# A nanobody interface on a Streptomyces carrier domain

A phenylalanine projects from one helix of the target, a carrier domain-containing protein from Streptomyces, and offers a binder an aromatic surface to cover. Further along the helix lie two adjacent arginines, followed by a loop bearing a glutamate and a threonine.

The target sequence is: MTAGPRAGELTEPYERRIAEIWTAALGVPVTTAGHDFFAGGGDSFQAALATAQVRREWGLEITVQLLIDHPVVGDFADRVAQFVEEQ

The starting nanobody sequence is: EVQLVESGGGLVQPGGSLRLSCAASGFTISDYIMSWVRQAPGKGLEWIGEITRVGITFYNPSLKSLVTISRDNSKNTLYLQMNSLRAEDTATYYCTADRGYYSFDIGGYDYWGQGTTVTVSS

Predicted structure:
């Protein structure tokens, strides 16, 4: 079930890597840019785990709030890319 | 040696308040993103919220009105204030620390306390 402005294939490097991180945290495959972390069955602790790995991966000062605010993987990846490029 | 030691748990009546403490040693808590996580009996882990290195707090939306996270850097101690407690808040409460820098390690928080148990009983 997709519930956001984004659908389709994972095409960007950030999208693909973040989908892998979310897959590991969720235990189910994240294969489209429209995958919603919470509507797809994720819970708050899994979101904290995914966020912790993103922090480690790119050295970002983000918290779970970013994932809560941008629960669709493509949207989340866009925000991560923006933060990485601004540091 | 790194340690996180939670305290302040115990038995409390519904509607009551409780403040939990997490004393850290072996590292400076303001260098880490500090969080509280809980686990009710027979349930999975639930993220409560976190405080960033600069002191900004974020909360699980379902708990936001009931909890407040704070810290005292001079005592190297993290706090969780809980109000209007309900039976469903019965859980073991853990504090955690995550550095948030690049690492080769996969997932998870860097340090966990052993937990302190809160029982809300009518």

All structures and outcomes here are computational predictions, untested by experiment. Numbering is sequential along each chain and follows no antibody scheme. Each mutant is built from, and compared with, the best design so far, called the reference.

At the outset, nanobody framework residues Val37, Leu45 and Trp112 surround the target's Phe45, while Trp47 rests against target Ser44, Ala48 and Val64. In CDR3, Asp98 forms salt bridges with target Arg55 and Arg56, and Asp110 also pairs with Arg56. CDR2 meets the target from Glu61 to Gln65 through Glu50, Arg53 and Phe58.

## CDR1 and CDR3 along the target helix

The CDR3 substitution Tyr101→Asp is expected to enhance affinity. The tyrosine only grazes target Arg55 and Arg56, and the aspartate only grazes Arg56, so direct contacts do not explain the gain. A negative charge may simply suit this basic neighbourhood. The mutant becomes the reference, and Asp101 is carried forward.

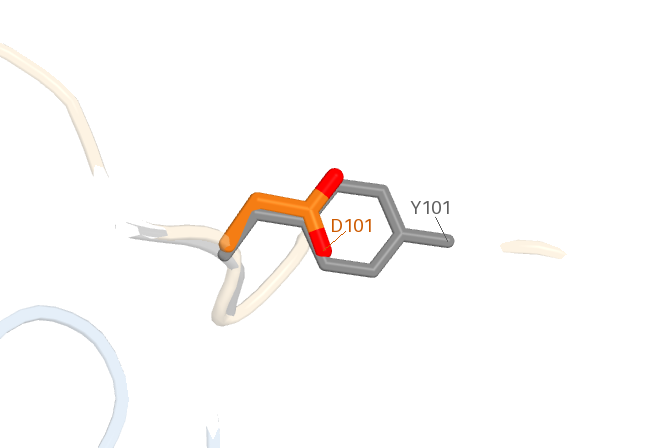
Tyr101→Asp is shown with the old side chain gray and the new one orange; target residues, blue in close-ups, are here too distant to be drawn. In every panel, a dashed line is a polar contact in that particular model; the text goes by what most predictions agree on, which may be fewer bonds.

With Ile33→Tyr in CDR1, the modelled interaction is essentially unchanged. Isoleucine lies against target Arg55, whereas tyrosine lies against Arg56, and the backbone of nanobody Gly108 loses its hydrogen bond to Arg56. The ring appears to trade contacts without net benefit, so Ile33 stays.

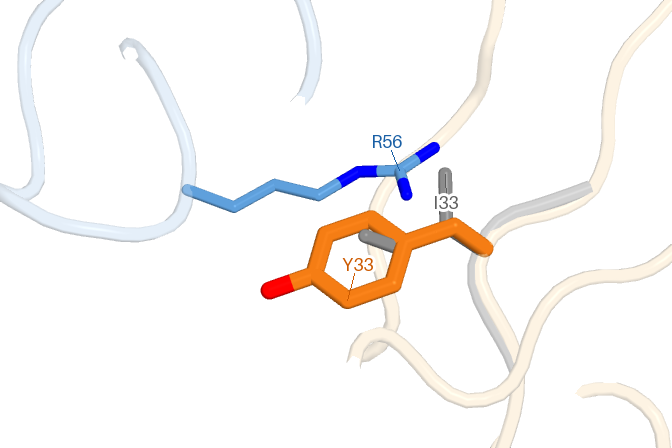
Ile33→Tyr is shown beside target Arg56, with the old binder superimposed on the new pose.

Tyr109→Arg in CDR3 is expected to reduce affinity greatly. In the reference, the tyrosine sits against target Phe45; with arginine, the nanobody cannot be placed reliably. A flexible cation is probably a poor replacement for a ring beside this hydrophobic residue.

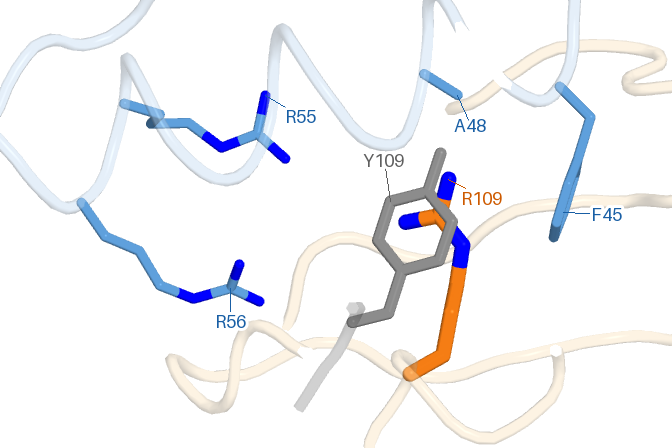
Tyr109→Arg is shown with target Phe45, Ala48, Arg55 and Arg56.

The opposite charge, Tyr109→Asp, makes the modelled interaction weaker. Aspartate gives up the packing against target Phe45 and finds no lasting partner. The backbones of nanobody Trp47 and Gly108 also lose their hydrogen bonds to target Ser44 and Arg56, respectively. Since both charges are unfavourable, the likely requirement is nonpolar surface, and the reference keeps its tyrosine.

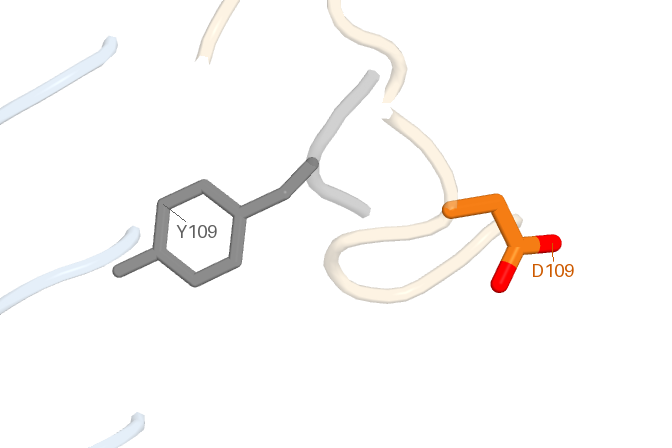
Tyr109→Asp is shown with the old binder superimposed on the new pose and no target residue near enough to draw.

## Polar contacts of CDR2 and CDR3

In CDR2, Thr52→Gln is expected to reduce affinity. Threonine makes only glancing contact with target Glu61 and Thr63, while glutamine brushes Arg55 in a shifted pose. Nanobody Glu50 loses its hydrogen bond to the target Val64 backbone, and Gly108 loses its bond to Arg56. The longer side chain may unsettle its neighbours despite contributing little itself.

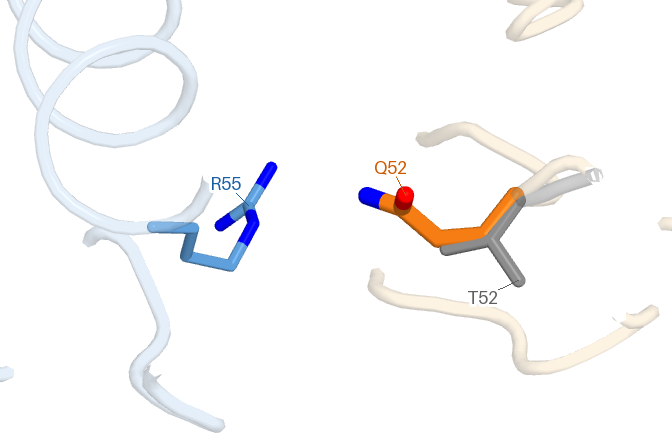
Thr52→Gln is shown near target Arg55, with the old binder superimposed on the new pose.

The modelled interaction gets much weaker with Glu50→Val, also in CDR2. Glutamate packs against target Thr63 and hydrogen bonds to both that residue and the Val64 backbone. Valine's side chain cannot accept hydrogen bonds, which plausibly explains why no dependable pose emerges.

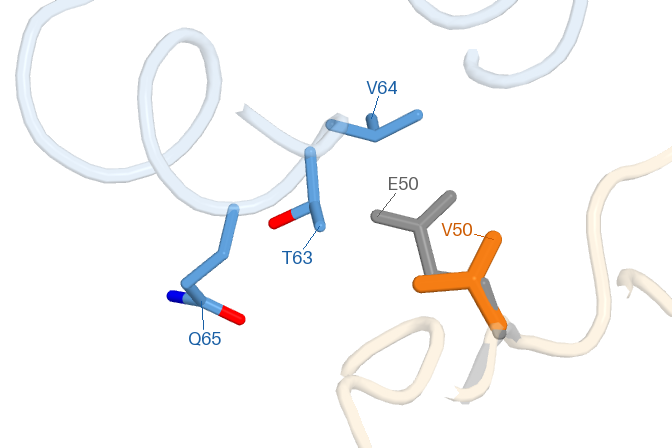
Glu50→Val is overlaid on the reference pose beside target Thr63, Val64 and Gln65.

Asp98→Gln in CDR3 lowers the expected affinity. The salt bridges to target Arg55 and Arg56 give way to hydrogen bonds with Arg55 and the Ala52 backbone, plus packing against Ala52 and Arg56. Nanobody Tyr109 also gains contact with target Leu49. These additions apparently fail to repay the loss of a negative charge beside the arginines, so a better-connected residue need not make a better design.

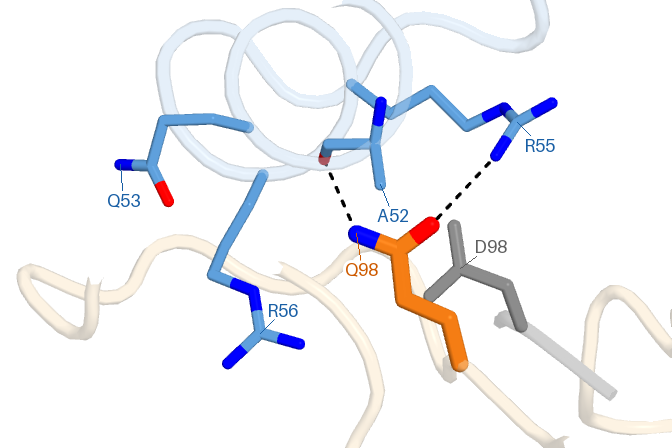
Asp98→Gln is shown with target Ala52, Gln53, Arg55 and Arg56.

Back in CDR2, Glu50→Leu is expected to reduce affinity sharply. Leucine comes closer than valine to glutamate's length, yet the binding geometry is again uncertain. Reach alone does not seem to replace the hydrogen bonds to target Thr63 and Val64.

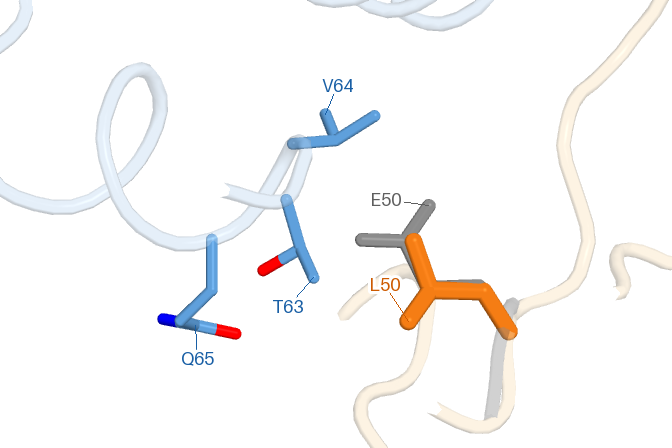
Glu50→Leu is placed on the reference pose with target Thr63, Val64 and Gln65.

Glu50→Ile leaves the modelled interaction far weaker. Like valine and leucine, isoleucine offers no polar group to target Thr63 or the Val64 backbone, and it yields no trustworthy pose. The agreement among these differently shaped residues points to the missing carboxylate as the likely cause.

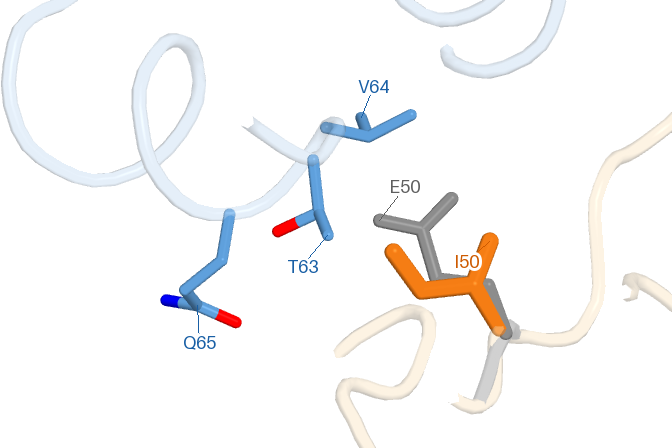
Target Thr63, Val64 and Gln65 are drawn beside Glu50→Ile, overlaid on the reference pose.

Expected affinity stays about level with Tyr102→Phe in CDR3. In the reference, the tyrosine only skims target Arg56 and Glu57. Phenylalanine settles against Glu57, and the backbone of nanobody Asp105 gains a hydrogen bond to target Gln53. The hydroxyl seems dispensable, but removing it brings no clear advantage. The reference still differs from the start only by Asp101.

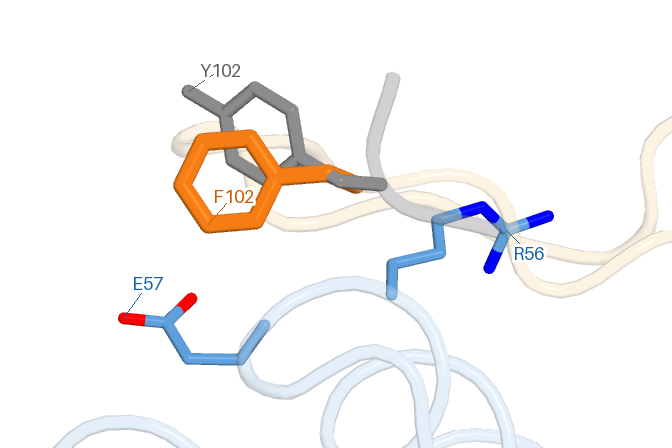
Tyr102→Phe is shown with target Arg56 and Glu57.

## The CDRs across the target helix and loop

Together, the CDR3 substitutions Gly100→Trp and Tyr109→Phe make the modelled interaction much stronger. Glycine scarcely reaches target Arg55, Arg56, Gly59 and Leu60, whereas tryptophan lies against Arg55, Gly59 and Glu61. Phe109 retains the contact with target Phe45 and extends it to Ala48 and Leu49. Elsewhere, nanobody Ile33 gains contact with target Glu61, and the Gly107 backbone bonds to Gln53, although Gly108 loses its bond to Arg56.

The indole plausibly fills space that glycine leaves empty, while a ring without a hydroxyl may fit the nonpolar helix face better. Neither substitution is tested alone, so the credit belongs to the pair. Both join Asp101 in the new reference.

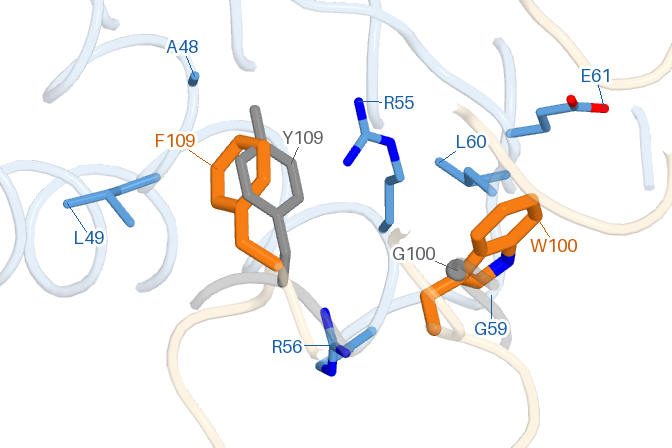
Gly100→Trp and Tyr109→Phe are shown with target Ala48, Leu49, Arg55, Arg56, Gly59, Leu60 and Glu61.

Combining Ile33→Tyr in CDR1 with Phe58→Tyr in CDR2 is expected to reduce affinity greatly. Tyr33 still meets target Arg55 and replaces packing against Glu61 with a hydrogen bond, while Tyr58 keeps the contacts with target Thr63 and Gln65. However, hydrogen bonds disappear from nanobody Glu50, Arg53 and Gly107 to target Val64, Glu61 and Gln53, respectively. The added bulk may disturb the surrounding fit. Tyr33 is neutral in the earlier reference, but its surroundings now differ, so neither substitution can be singled out.

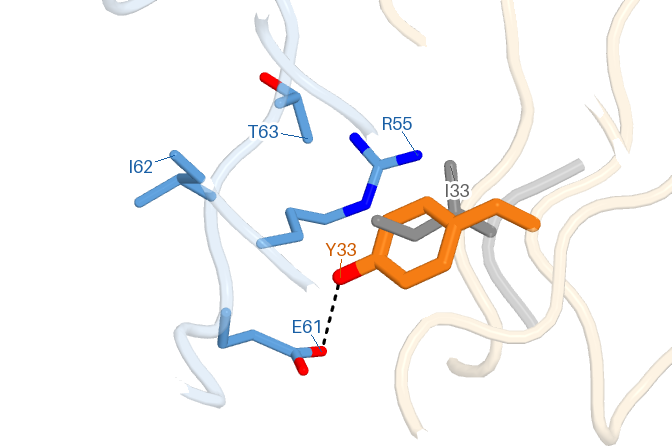
Ile33→Tyr is shown with target Arg55, Glu61, Ile62 and Thr63.

With Glu50→Thr in CDR2, the modelled interaction gets far weaker. In this reference, glutamate forms a salt bridge with target Arg55, packs against Thr63 and Val64, and hydrogen bonds to the Val64 backbone. The mutant has no reliable placement. Threonine is polar but short and neutral, suggesting that the position needs glutamate's charge, its reach to a polar partner, or both.

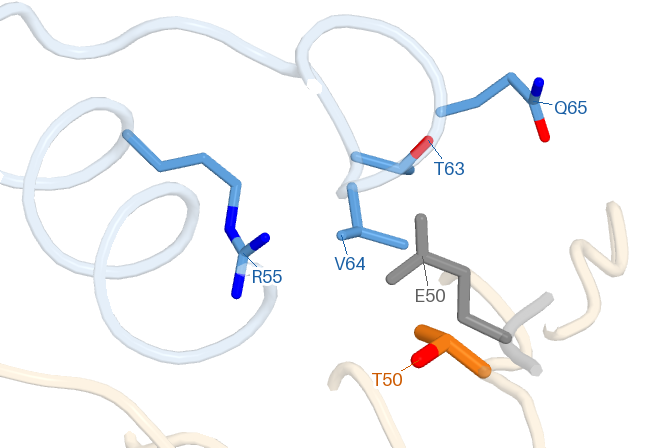
Glu50→Thr is overlaid on the reference pose with target Arg55, Thr63, Val64 and Gln65.

The CDR3 pair Trp100→Pro and Asp105→Asn brings a large drop in expected affinity. Proline makes no persistent contact where tryptophan covers target Arg55, Gly59 and Glu61, and nanobody Ile33 loses its contact with Glu61. At position 105, a backbone hydrogen bond to target Arg56 fades to a marginal touch. Lost packing, proline's backbone constraint and the removal of a negative charge could all contribute, and this mutant cannot separate them.

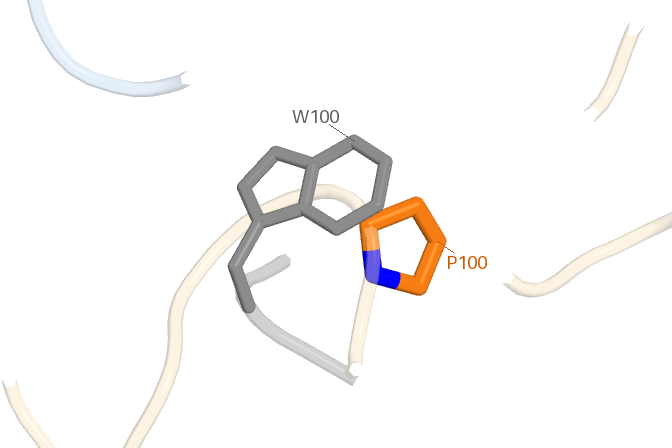
Trp100→Pro is shown with the old binder superimposed on the new pose and no target residue within drawing range.

Arg53→Pro in CDR2 makes the modelled interaction much weaker. Arginine holds target Glu61 through a salt bridge, a backbone hydrogen bond and packing. Proline keeps only the packing, and nanobody Ile33 also parts from Glu61. The outcome is consistent with proline having neither a positive charge nor a backbone amide hydrogen.

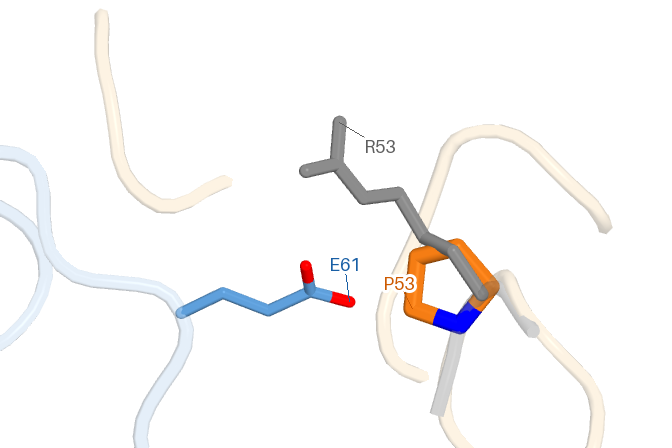
Arg53→Pro is shown beside target Glu61.

Pairing Glu50→Val with Thr52→Ile in CDR2 is expected to reduce affinity severely. The mutant removes the carboxylate that engages target Arg55 and the Val64 backbone, along with a threonine that lightly touches Glu61 and Thr63, and no well-defined pose results. Valine alone is very damaging in the earlier reference, so it may suffice to explain this outcome. Isoleucine provides no rescue, and the reference stands.

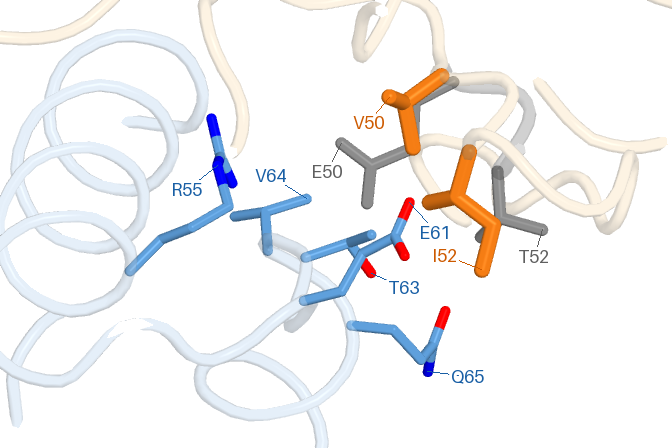
Glu50→Val and Thr52→Ile are overlaid on the reference pose with target Arg55, Glu61, Thr63, Val64 and Gln65.

## The interface as a whole

The best design carries Gly100→Trp, Tyr101→Asp and Tyr109→Phe. Its interface is confidently predicted, and its modelled interaction is far stronger than that of the starting nanobody.

Its sequence is: EVQLVESGGGLVQPGGSLRLSCAASGFTISDYIMSWVRQAPGKGLEWIGEITRVGITFYNPSLKSLVTISRDNSKNTLYLQMNSLRAEDTATYYCTADRWDYSFDIGGFDYWGQGTTVTVSS

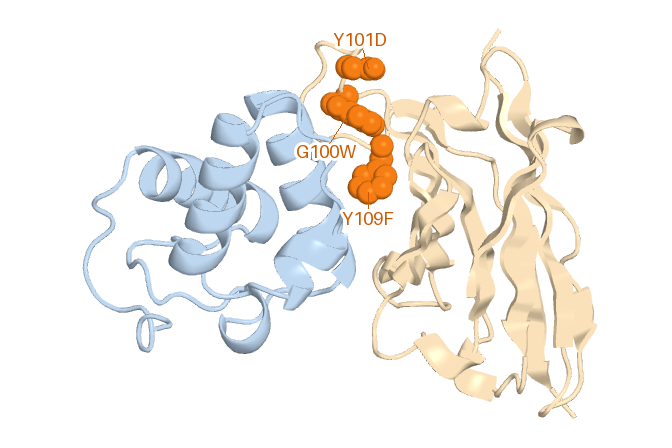
The final complex is shown with the target pale blue, the binder pale orange and the side chains that differ from the start as orange spheres.

The predictions favour a binder that covers target Phe45 with nonpolar side chains, here Val37, Leu45, Trp112 and an aromatic ring at position 109. Near target Arg55 and Arg56 they favour acidic residues, with Asp98 and Asp110 forming salt bridges and Asp101 at the periphery. Along the target loop and the start of the next helix, they favour Arg53 opposite target Glu61 and, most consistently, Glu50 reaching target Arg55 and the Val64 backbone. Trp100 and Phe109 are favoured as a pair that broadens the packed surface, while position 102 accepts either tyrosine or phenylalanine.

The same predictions argue against aliphatic residues or threonine at binder position 50, a charge at 109, glutamine at 52 or 98, and proline at 53. They also disfavour Tyr33 combined with Tyr58, and Pro100 combined with Asn105. Added packing appears most useful on this target when the existing charge pairs are preserved.